Mutating a minibinder against Sentrin-specific protease 1

The binder covers a patch of Sentrin-specific protease 1 from Schizaphis graminum where a helix lies beside an exposed β-strand and the loop leading into it. This surface offers hydrophobic side chains to lean against and backbone groups to pair with. Every structure and every verdict on binding here comes from computation, and none has been measured.

Target sequence: MKNVFAYDKLIIPTLLKGNHWTFTAVNIKSRSITLYDSLKSSFYEDQIHLLVEFLNEAYNKYEKPDVEQKLQWILNFGDSPLQYNTYDCGVFTCTNAKHVLLEKPLYYTQEDAPLLRHRITYEVLHNILLPTPDSP

Starting binder, 63 residues: KKKVKLPDDFSESDDNYVELDKDDVVFPARIKDENGRDALRFFLNDGDKVIVYPDGSTKVIKN

Co-folded model of the target and the binder:
């Protein structure tokens, strides 16, 4: 496994409660963890705890500081558009991840989900990314 | 008691620390309270949480 601290950002698909997809963005330099959860659920604690443990262990293993470090990671909640149904978490998660990686705003709503689902399907089938606008 | 460092720009005072009676902080989370005011929620190993406000006030939430 490569040293994750050699990267600026990590994007980690994060499954909450075994049934709800979200993703977690890690900013390595700022020690910041941002959870993008379209349901804004309260069930993230165990998964964030595991992520913090992983990051601290990886730091000590690969960066090999003179003294073992416990890095201070801070959790933020990303501004995901709200999901109002039970079945679109994958659409929100993929769209949020794409927008965060491309540094584009999350200016979409639940009403856009059918279109976004078709665009994601096209992108997967053709192994491409379609353009993402800077504004609605 | 443990001195815990606060994020830059969080505290209204020049002190970027808070003293907690709990030793086992796992991580803080940035939250907004019911009035939209910034706060930190510290998650502790025992399941308790400590809410810290920019003015230095705290609130313990027992598991």
């Amino acid at each position: 496994m490569k040293n994750v601290f050699a990267y600026d950002k990590l994007i980690i698909p994060t499954l909450l409660k075994g049934n709800h997809w979200t993703f977690t963005a890690v900013n390595i330099k700022s020690r910041s963890i941002t959870l993008y959860d379209s349901l804004k659920s309260s069930f993230y604690e165990d998964q964030i705890h595991l992520l913090v443990e992983f990051l601290n262990e990886a730091y000590n293993k690969y960066e090999k500081p003179d003294v073992e470090q416990k890095l201070q990671w801070i959790l933020n909640f990303g501004d995901s558009p709200l999901q109002y149904n039970t079945y679109d978490c994958g659409v929100f998660t993929c769209t949020n991840a794409k927008h965060v990686l491309l540094e584009k705003p999350l200016y979409y709503t639940q009403e856009d989900a059918p279109l976004l689902r078709h665009r994601i399907t096209y992108e997967v089938l053709h192994n491409i990314l379609l353009p993402t606008p800077d504004s609605p | 008691k443990k001195k815990v460092k606060l994020p830059d720009d969080f505290s209204e005072s020049d002190d970027n620390y808070v003293e907690l009676d709990k030793d086992d902080v796992v991580f803080p989370a940035r939250i907004k309270d019911e009035n939209g005011r910034d706060a930190l929620r510290f998650f502790l190993n025992d399941g308790d949480k400590v809410i810290v406000y920019p003015d230095g006030s705290t609130k313990v939430i027992k598991n």

At the start, the binder's third strand runs along the target strand, with Pro28 and Arg30 forming backbone hydrogen bonds to target Leu75. Binder Phe27 rests among target Ile48, His49, Val52 and Leu75, and binder Ala29 meets target Leu75 and Phe77. From the binder's next strands, Arg41, Phe43 and Lys49 reach Tyr44 and Glu45 on the target helix. Each candidate is made from, and compared with, the best design so far, called the parent. Mutations always refer to the binder.

1. A29Y/R30S/I31V is predicted to destabilize the complex severely. In the parent, Ala29 fits against target Leu75 and Phe77, Arg30 lies over target Ile74, and Ile31 just grazes target Phe77. The candidate cannot be placed reliably, so its new contacts are unknown. Tyrosine may be too bulky for the alanine's space, and serine offers isoleucine little surface, but the effects cannot be separated. The parent is kept.

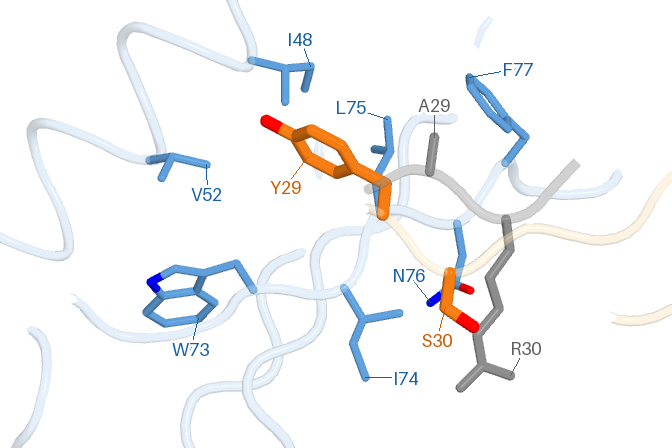
A29Y and R30S near target Ile74, Leu75, Asn76 and Phe77, with old side chains in gray, new ones in orange and target residues in blue. These views use one predicted model apiece and draw its polar contacts as dashes; a bond that most other predictions lack is treated as absent in the text.

2. With R30H/F43V/K49Y, predicted affinity is lower. The mutations replace the arginine beside target Ile74, the ring against target Tyr44 and Glu45, and the lysine that forms a salt bridge with Glu45. No dependable binding arrangement emerges. Valine has less reach than phenylalanine and tyrosine lacks the positive charge, so the hold on the helix plausibly suffers.

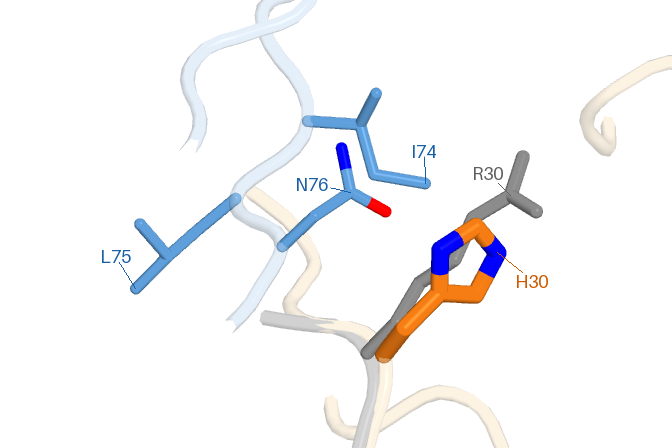
R30H beside target Ile74, Leu75 and Asn76.

3. P28D/R30A/K49M gives a much lower predicted affinity. Pro28 and Arg30 both lean on target Ile74 in the parent, while the candidate's position on the target is uncertain. Aspartate puts a charge near that hydrophobic residue, alanine shortens its other partner, and methionine cannot keep the salt bridge to target Glu45. Any of these could contribute, and the starting design remains the parent.

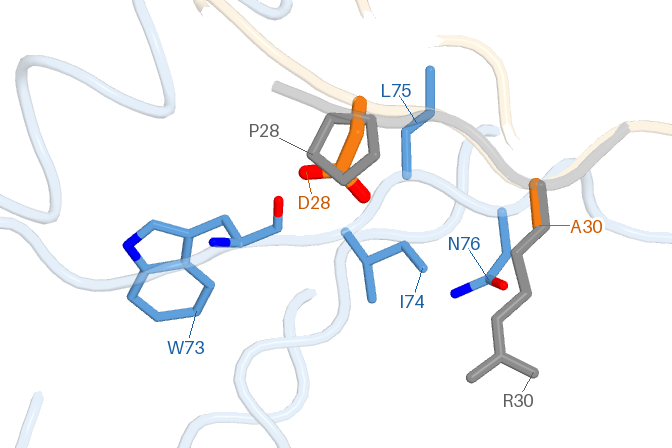
P28D and R30A, overlaid on the parent's pose, with target Trp73, Ile74, Leu75 and Asn76.

4. N16V/P28A is predicted to stabilize the complex greatly. Ala28 gives up proline's contact with target Ile74, keeps the backbone hydrogen bond to Leu75 and adds one to Trp73. Proline has no backbone NH to donate, so replacing it probably lets the strands pair more fully. Elsewhere, binder Phe27 gains contact with target Trp73, and binder Arg30 and Asp23 gain hydrogen bonds to target Asn76 and Lys70, respectively. Loop position 16 has no lasting contact before or after, though an indirect contribution cannot be excluded. Both mutations are carried forward in the new parent.

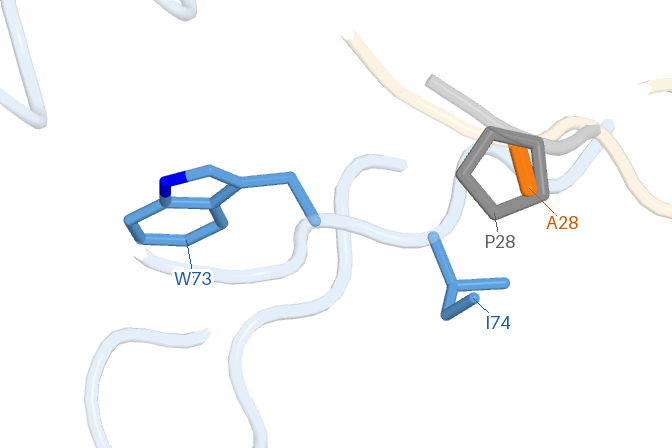
P28A next to target Trp73 and Ile74.

5. Predicted affinity falls sharply for K22R/F43E. Binder Lys22 rests against target Gln72, whereas Arg22 only brushes it. Glu43 replaces the ring that covered target Tyr44 and Glu45 and brings a negative charge close to Glu45. Lost packing and charge repulsion are the likely costs, and a new salt bridge from binder Arg41 to that glutamate does not make up for them.

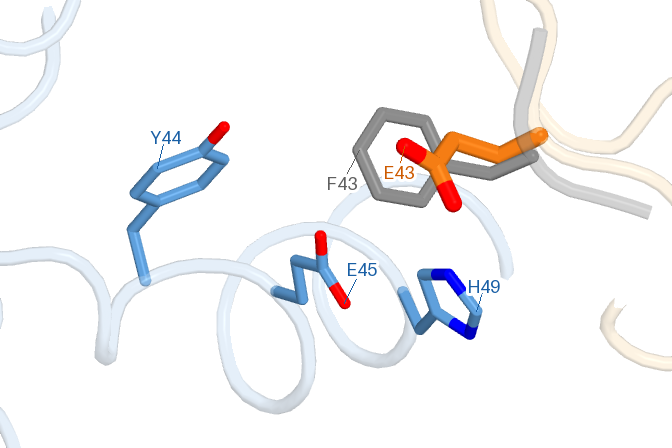
F43E facing target Tyr44, Glu45 and His49.

6. A28D/F43A is predicted to destabilize the complex strongly. The parent uses Ala28 to pair with target Trp73 and Leu75, and Phe43 to cover target Tyr44 and Glu45. The candidate yields no trustworthy model of the interface. Aspartate is generally a poor fit for β-strands and alanine removes the aromatic surface, so both parts of the site may be affected.

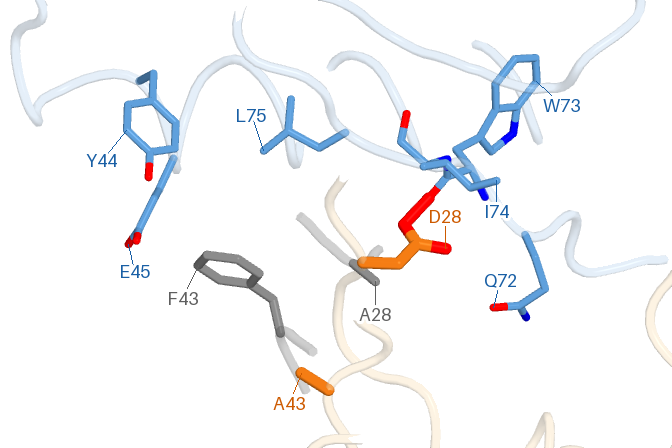
A28D and F43A with target Tyr44, Glu45, Trp73, Ile74 and Leu75.

7. For A28F/R41I/F43L, predicted affinity is far lower. Phe28 retains the backbone bonds and adds side-chain contact with target Trp73 and Ile74. Farther along the strand, however, binder Ala29 loses target Phe77, and binder Arg30 loses its hydrogen bonds to target Leu75 and Asn76. On the target helix, Ile41 drops arginine's hydrogen bond to Tyr44, and Leu43 reaches only Glu45. These losses appear to outweigh the new packing, which also includes binder Val26 against target Val52.

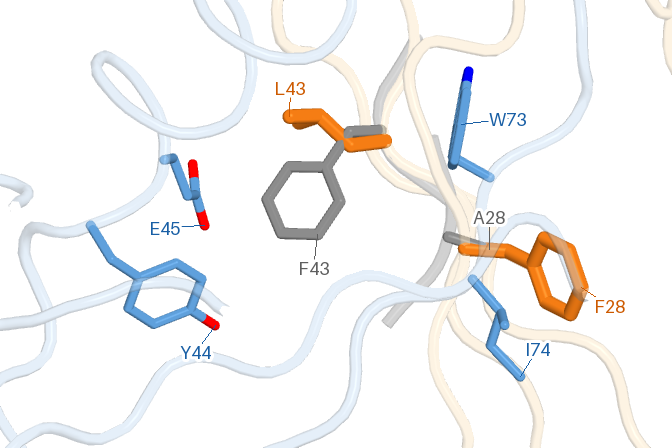
A28F and F43L among target Tyr44, Glu45, Trp73 and Ile74.

8. F27I/R30K brings a large drop in predicted affinity. In the parent, Phe27 spans target Ile48, Val52, Trp73 and Leu75, bridging helix and strand, while Arg30 hydrogen-bonds to target Asn76. The candidate's placement is too uncertain to read contacts from. Isoleucine stays hydrophobic and lysine stays positive, but they may not reproduce the broad ring and the branched hydrogen-bonding tip that they replace.

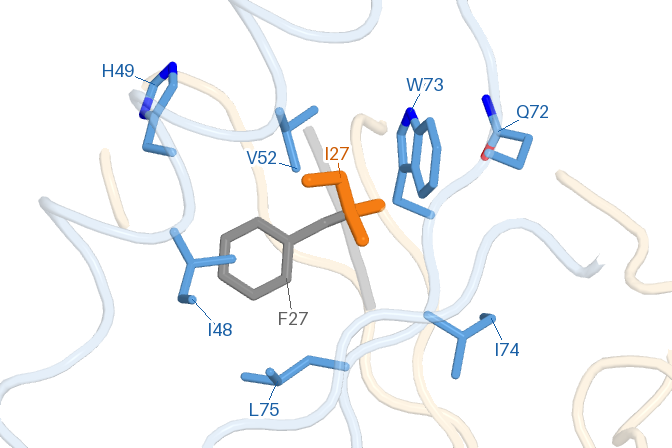
F27I, overlaid on the parent's pose, among target Ile48, His49, Val52, Trp73 and Leu75.

9. A28K/R30G is predicted to destabilize the complex. Lys28 keeps the backbone pairing and lays its chain against target Ile74. Gly30 merely skims target Leu75, giving up arginine's contact with Ile74 and its hydrogen bonds, and binder Ala29 parts from target Phe77. Flexible glycine may let this end of the strand fray. New contacts from binder Val26 to target Val52 and from binder Asn45 to target Lys70 do not compensate.

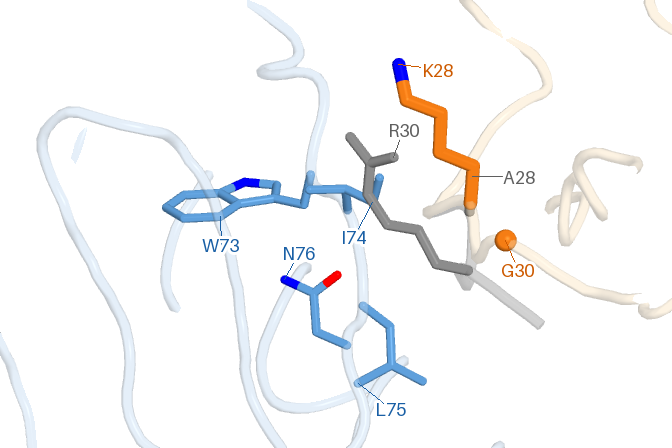
A28K and R30G along target Trp73, Ile74, Leu75 and Asn76.

10. Predicted affinity is much lower with V26A/A28Y/R30F. Ala26 trades valine's packing against target His49 for glancing contacts. Tyr28 keeps the backbone bonds and covers target Trp73 and Ile74, and binder Phe27 picks up target His49. Phe30 still meets target Ile74 but bonds to neither Leu75 nor Asn76, and binder Ala29 again loses target Phe77. Added aromatic surface seems a poor exchange for close pairing along the strand.

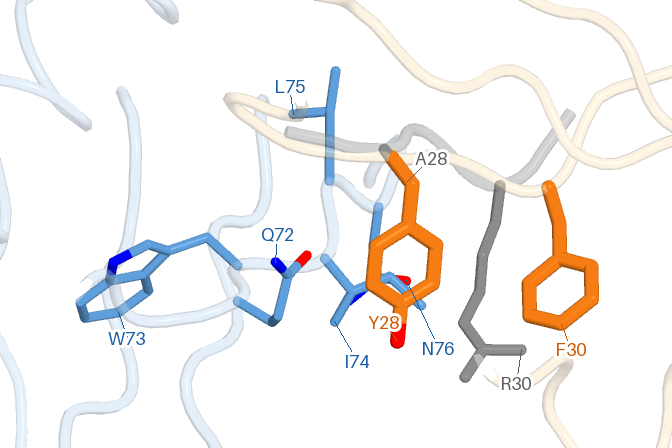
A28Y and R30F with target Gln72, Trp73, Ile74, Leu75 and Asn76.

11. P7K/F43H/N45F lowers predicted affinity. Lys7 loses proline's faint contact with target Ile74, and His43 keeps target Glu45 but not Tyr44. Binder position 45 moves from grazing target Lys70 to resting its new ring on His49, while binder Lys22 gains a backbone hydrogen bond to target Lys70. The smaller, more polar ring at 43 may be the main cost, although it is not tested alone.

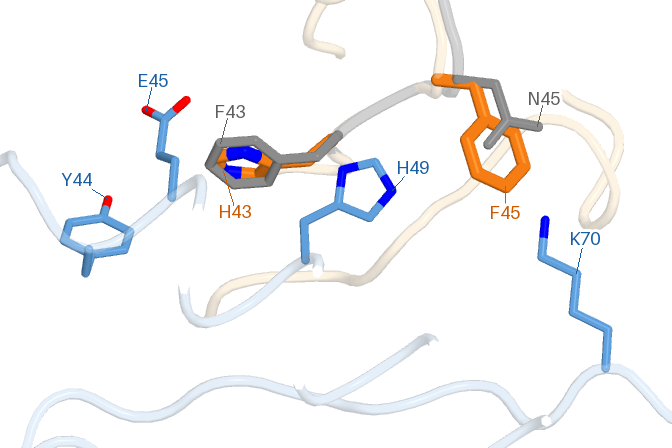
F43H and N45F near target Tyr44, Glu45, His49 and Lys70.

12. K22L/V25W/A28R is predicted to destabilize the complex substantially. In the parent, Lys22 lies against target Gln72, Val25 makes a backbone hydrogen bond to target Lys70, and Ala28 pairs with the target strand. The candidate finds no reliable docking position. Large side chains at 25 and 28 might hinder the close approach that backbone bonds need, but no contacts are available to check this.

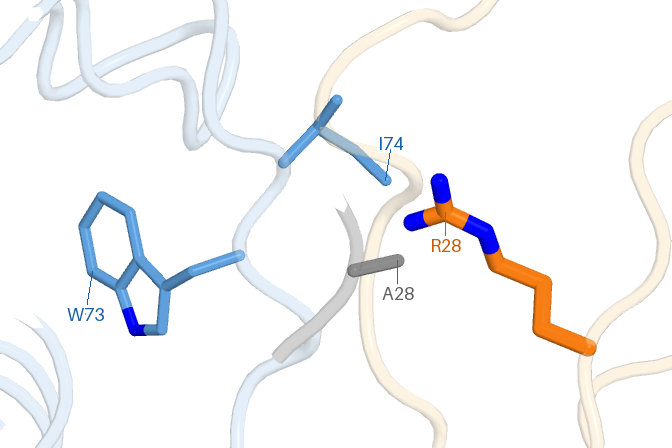
A28R, overlaid on the parent's pose, beside target Trp73 and Ile74.

13. With P7V/F27I, predicted affinity is far lower. Pro7 is only a marginal neighbor of target Ile74, while Phe27 occupies the hydrophobic patch between the target's helix and strand. As in candidate 8, which shares F27I, the binding arrangement is unresolved. The repetition points toward loss of the ring, though each case includes another mutation.

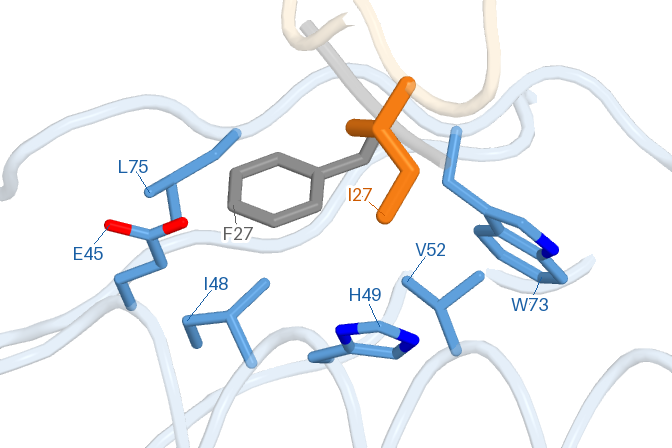
F27I, overlaid on the parent's pose, with target Glu45, Ile48, His49, Val52, Trp73 and Leu75.

14. A28Y/A29G is predicted to destabilize the complex. Tyr28 holds its backbone bonds and adds contact with target Trp73 and Ile74, and binder Val26 gains target Val52. Gly29 lacks the methyl group that met target Leu75 and Phe77, and only brushes the strand. Binder Arg30, though unchanged, loses target Ile74, Leu75 and Asn76. Every candidate with a large residue at 28 and a readable interface loosens this end, suggesting that bulk there shifts the strand.

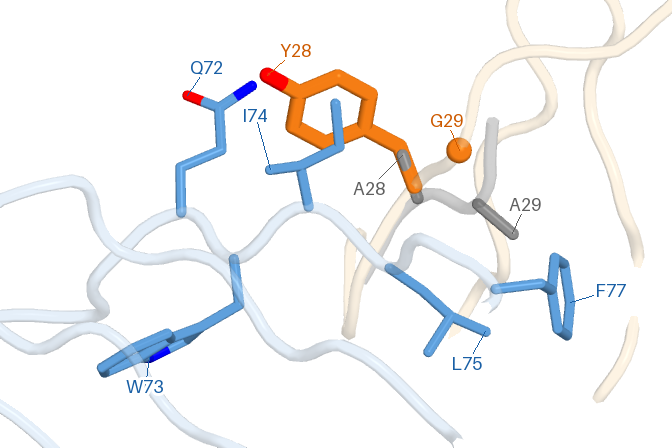
A28Y and A29G along target Gln72, Trp73, Ile74, Leu75 and Phe77.

15. D24E/A28S reduces predicted affinity greatly. Asp24 only grazes target Lys70 in the parent, and Ala28 bonds to target Trp73 and Leu75 through its backbone. Both mutations look mild, yet the candidate cannot be positioned with confidence, and the old contacts do not explain why. A small residue at 28 is evidently no guarantee.

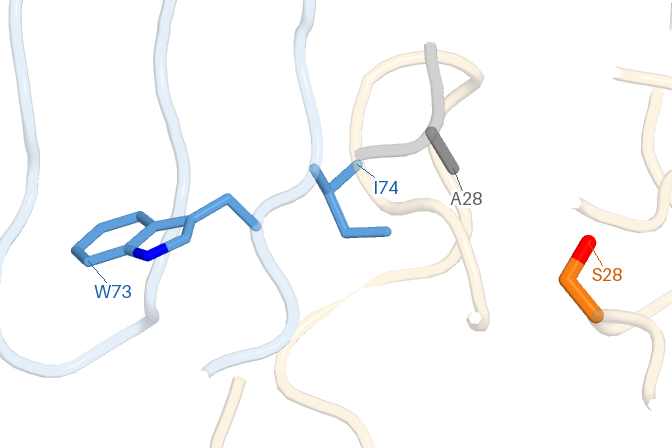
A28S, overlaid on the parent's pose, next to target Trp73 and Ile74.

16. D23Q/F27Y leaves predicted affinity essentially unchanged. Gln23 preserves the hydrogen bond to target Lys70, which runs through the backbone. Tyr27 meets the same target residues as phenylalanine, namely Ile48, Val52, Trp73 and Leu75, and binder Val26 gains target Val52. The patch appears to accept either ring. With no clear gain, candidate 4 stays the parent.

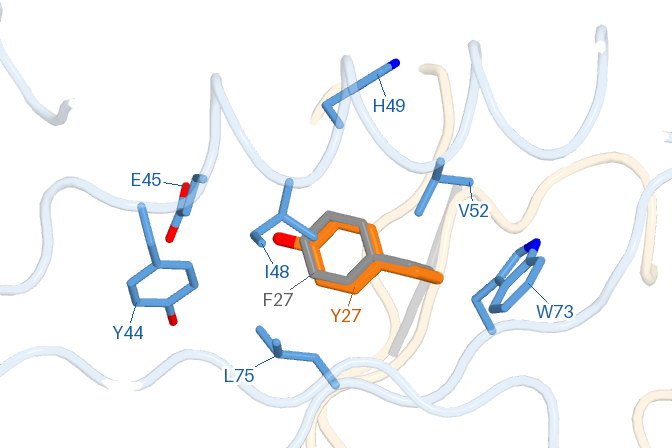
F27Y among target Ile48, His49, Val52, Trp73 and Leu75.

17. K3R/K22P/F42Y is predicted to stabilize the complex. Binder positions 3 and 42 have no consistent target contact before or after. Pro22 exchanges lysine's packing against target Gln72 for light contact with Lys70 and Gln72, so the contacts do not account for the gain. Proline might stiffen the binder's loop, but that is conjecture. All three mutations are carried forward.

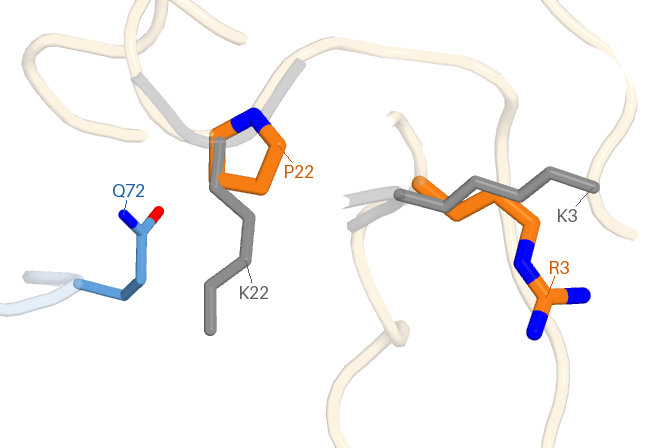
K22P and K3R, shown with target Gln72.

Candidate 17 is the best design overall. It carries K3R/N16V/K22P/P28A/F42Y, its interface is modelled with confidence, and its predicted affinity is far higher than that of the starting binder.

Final binder: KKRVKLPDDFSESDDVYVELDPDDVVFAARIKDENGRDALRYFLNDGDKVIVYPDGSTKVIKN

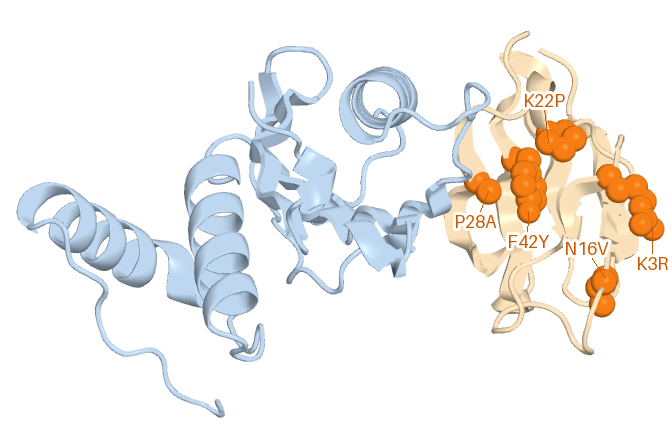
The final complex, with the target in pale blue, the binder in pale orange and side chains that differ from the start as orange spheres.

Against this target, the predictions favor a binder strand that pairs closely with target Trp73 and Leu75. Binder position 27 fares best with an aromatic ring, phenylalanine or tyrosine, between the target's helix and strand. Position 28 benefits from a free backbone NH, and alanine is the only replacement for proline found in an improved design. Ala29 suits the space by target Leu75 and Phe77, while Arg30 combines packing against target Ile74 with a hydrogen bond to Asn76. Nearby, binder Val26 meets target His49, and the backbone at binder positions 23 and 25 engages target Lys70.

On the target helix, the predictions favor keeping binder Phe43 over Tyr44 and Glu45, binder Arg41 bonded to Tyr44, and binder Lys49 paired with Glu45. They disfavor a negative charge facing that glutamate, loss of the ring at 27, smaller residues at 43, glycine in the pairing strand, and extra packing at 28 that comes at the expense of contacts at 29 and 30. Because every candidate combines mutations, these preferences remain inferences.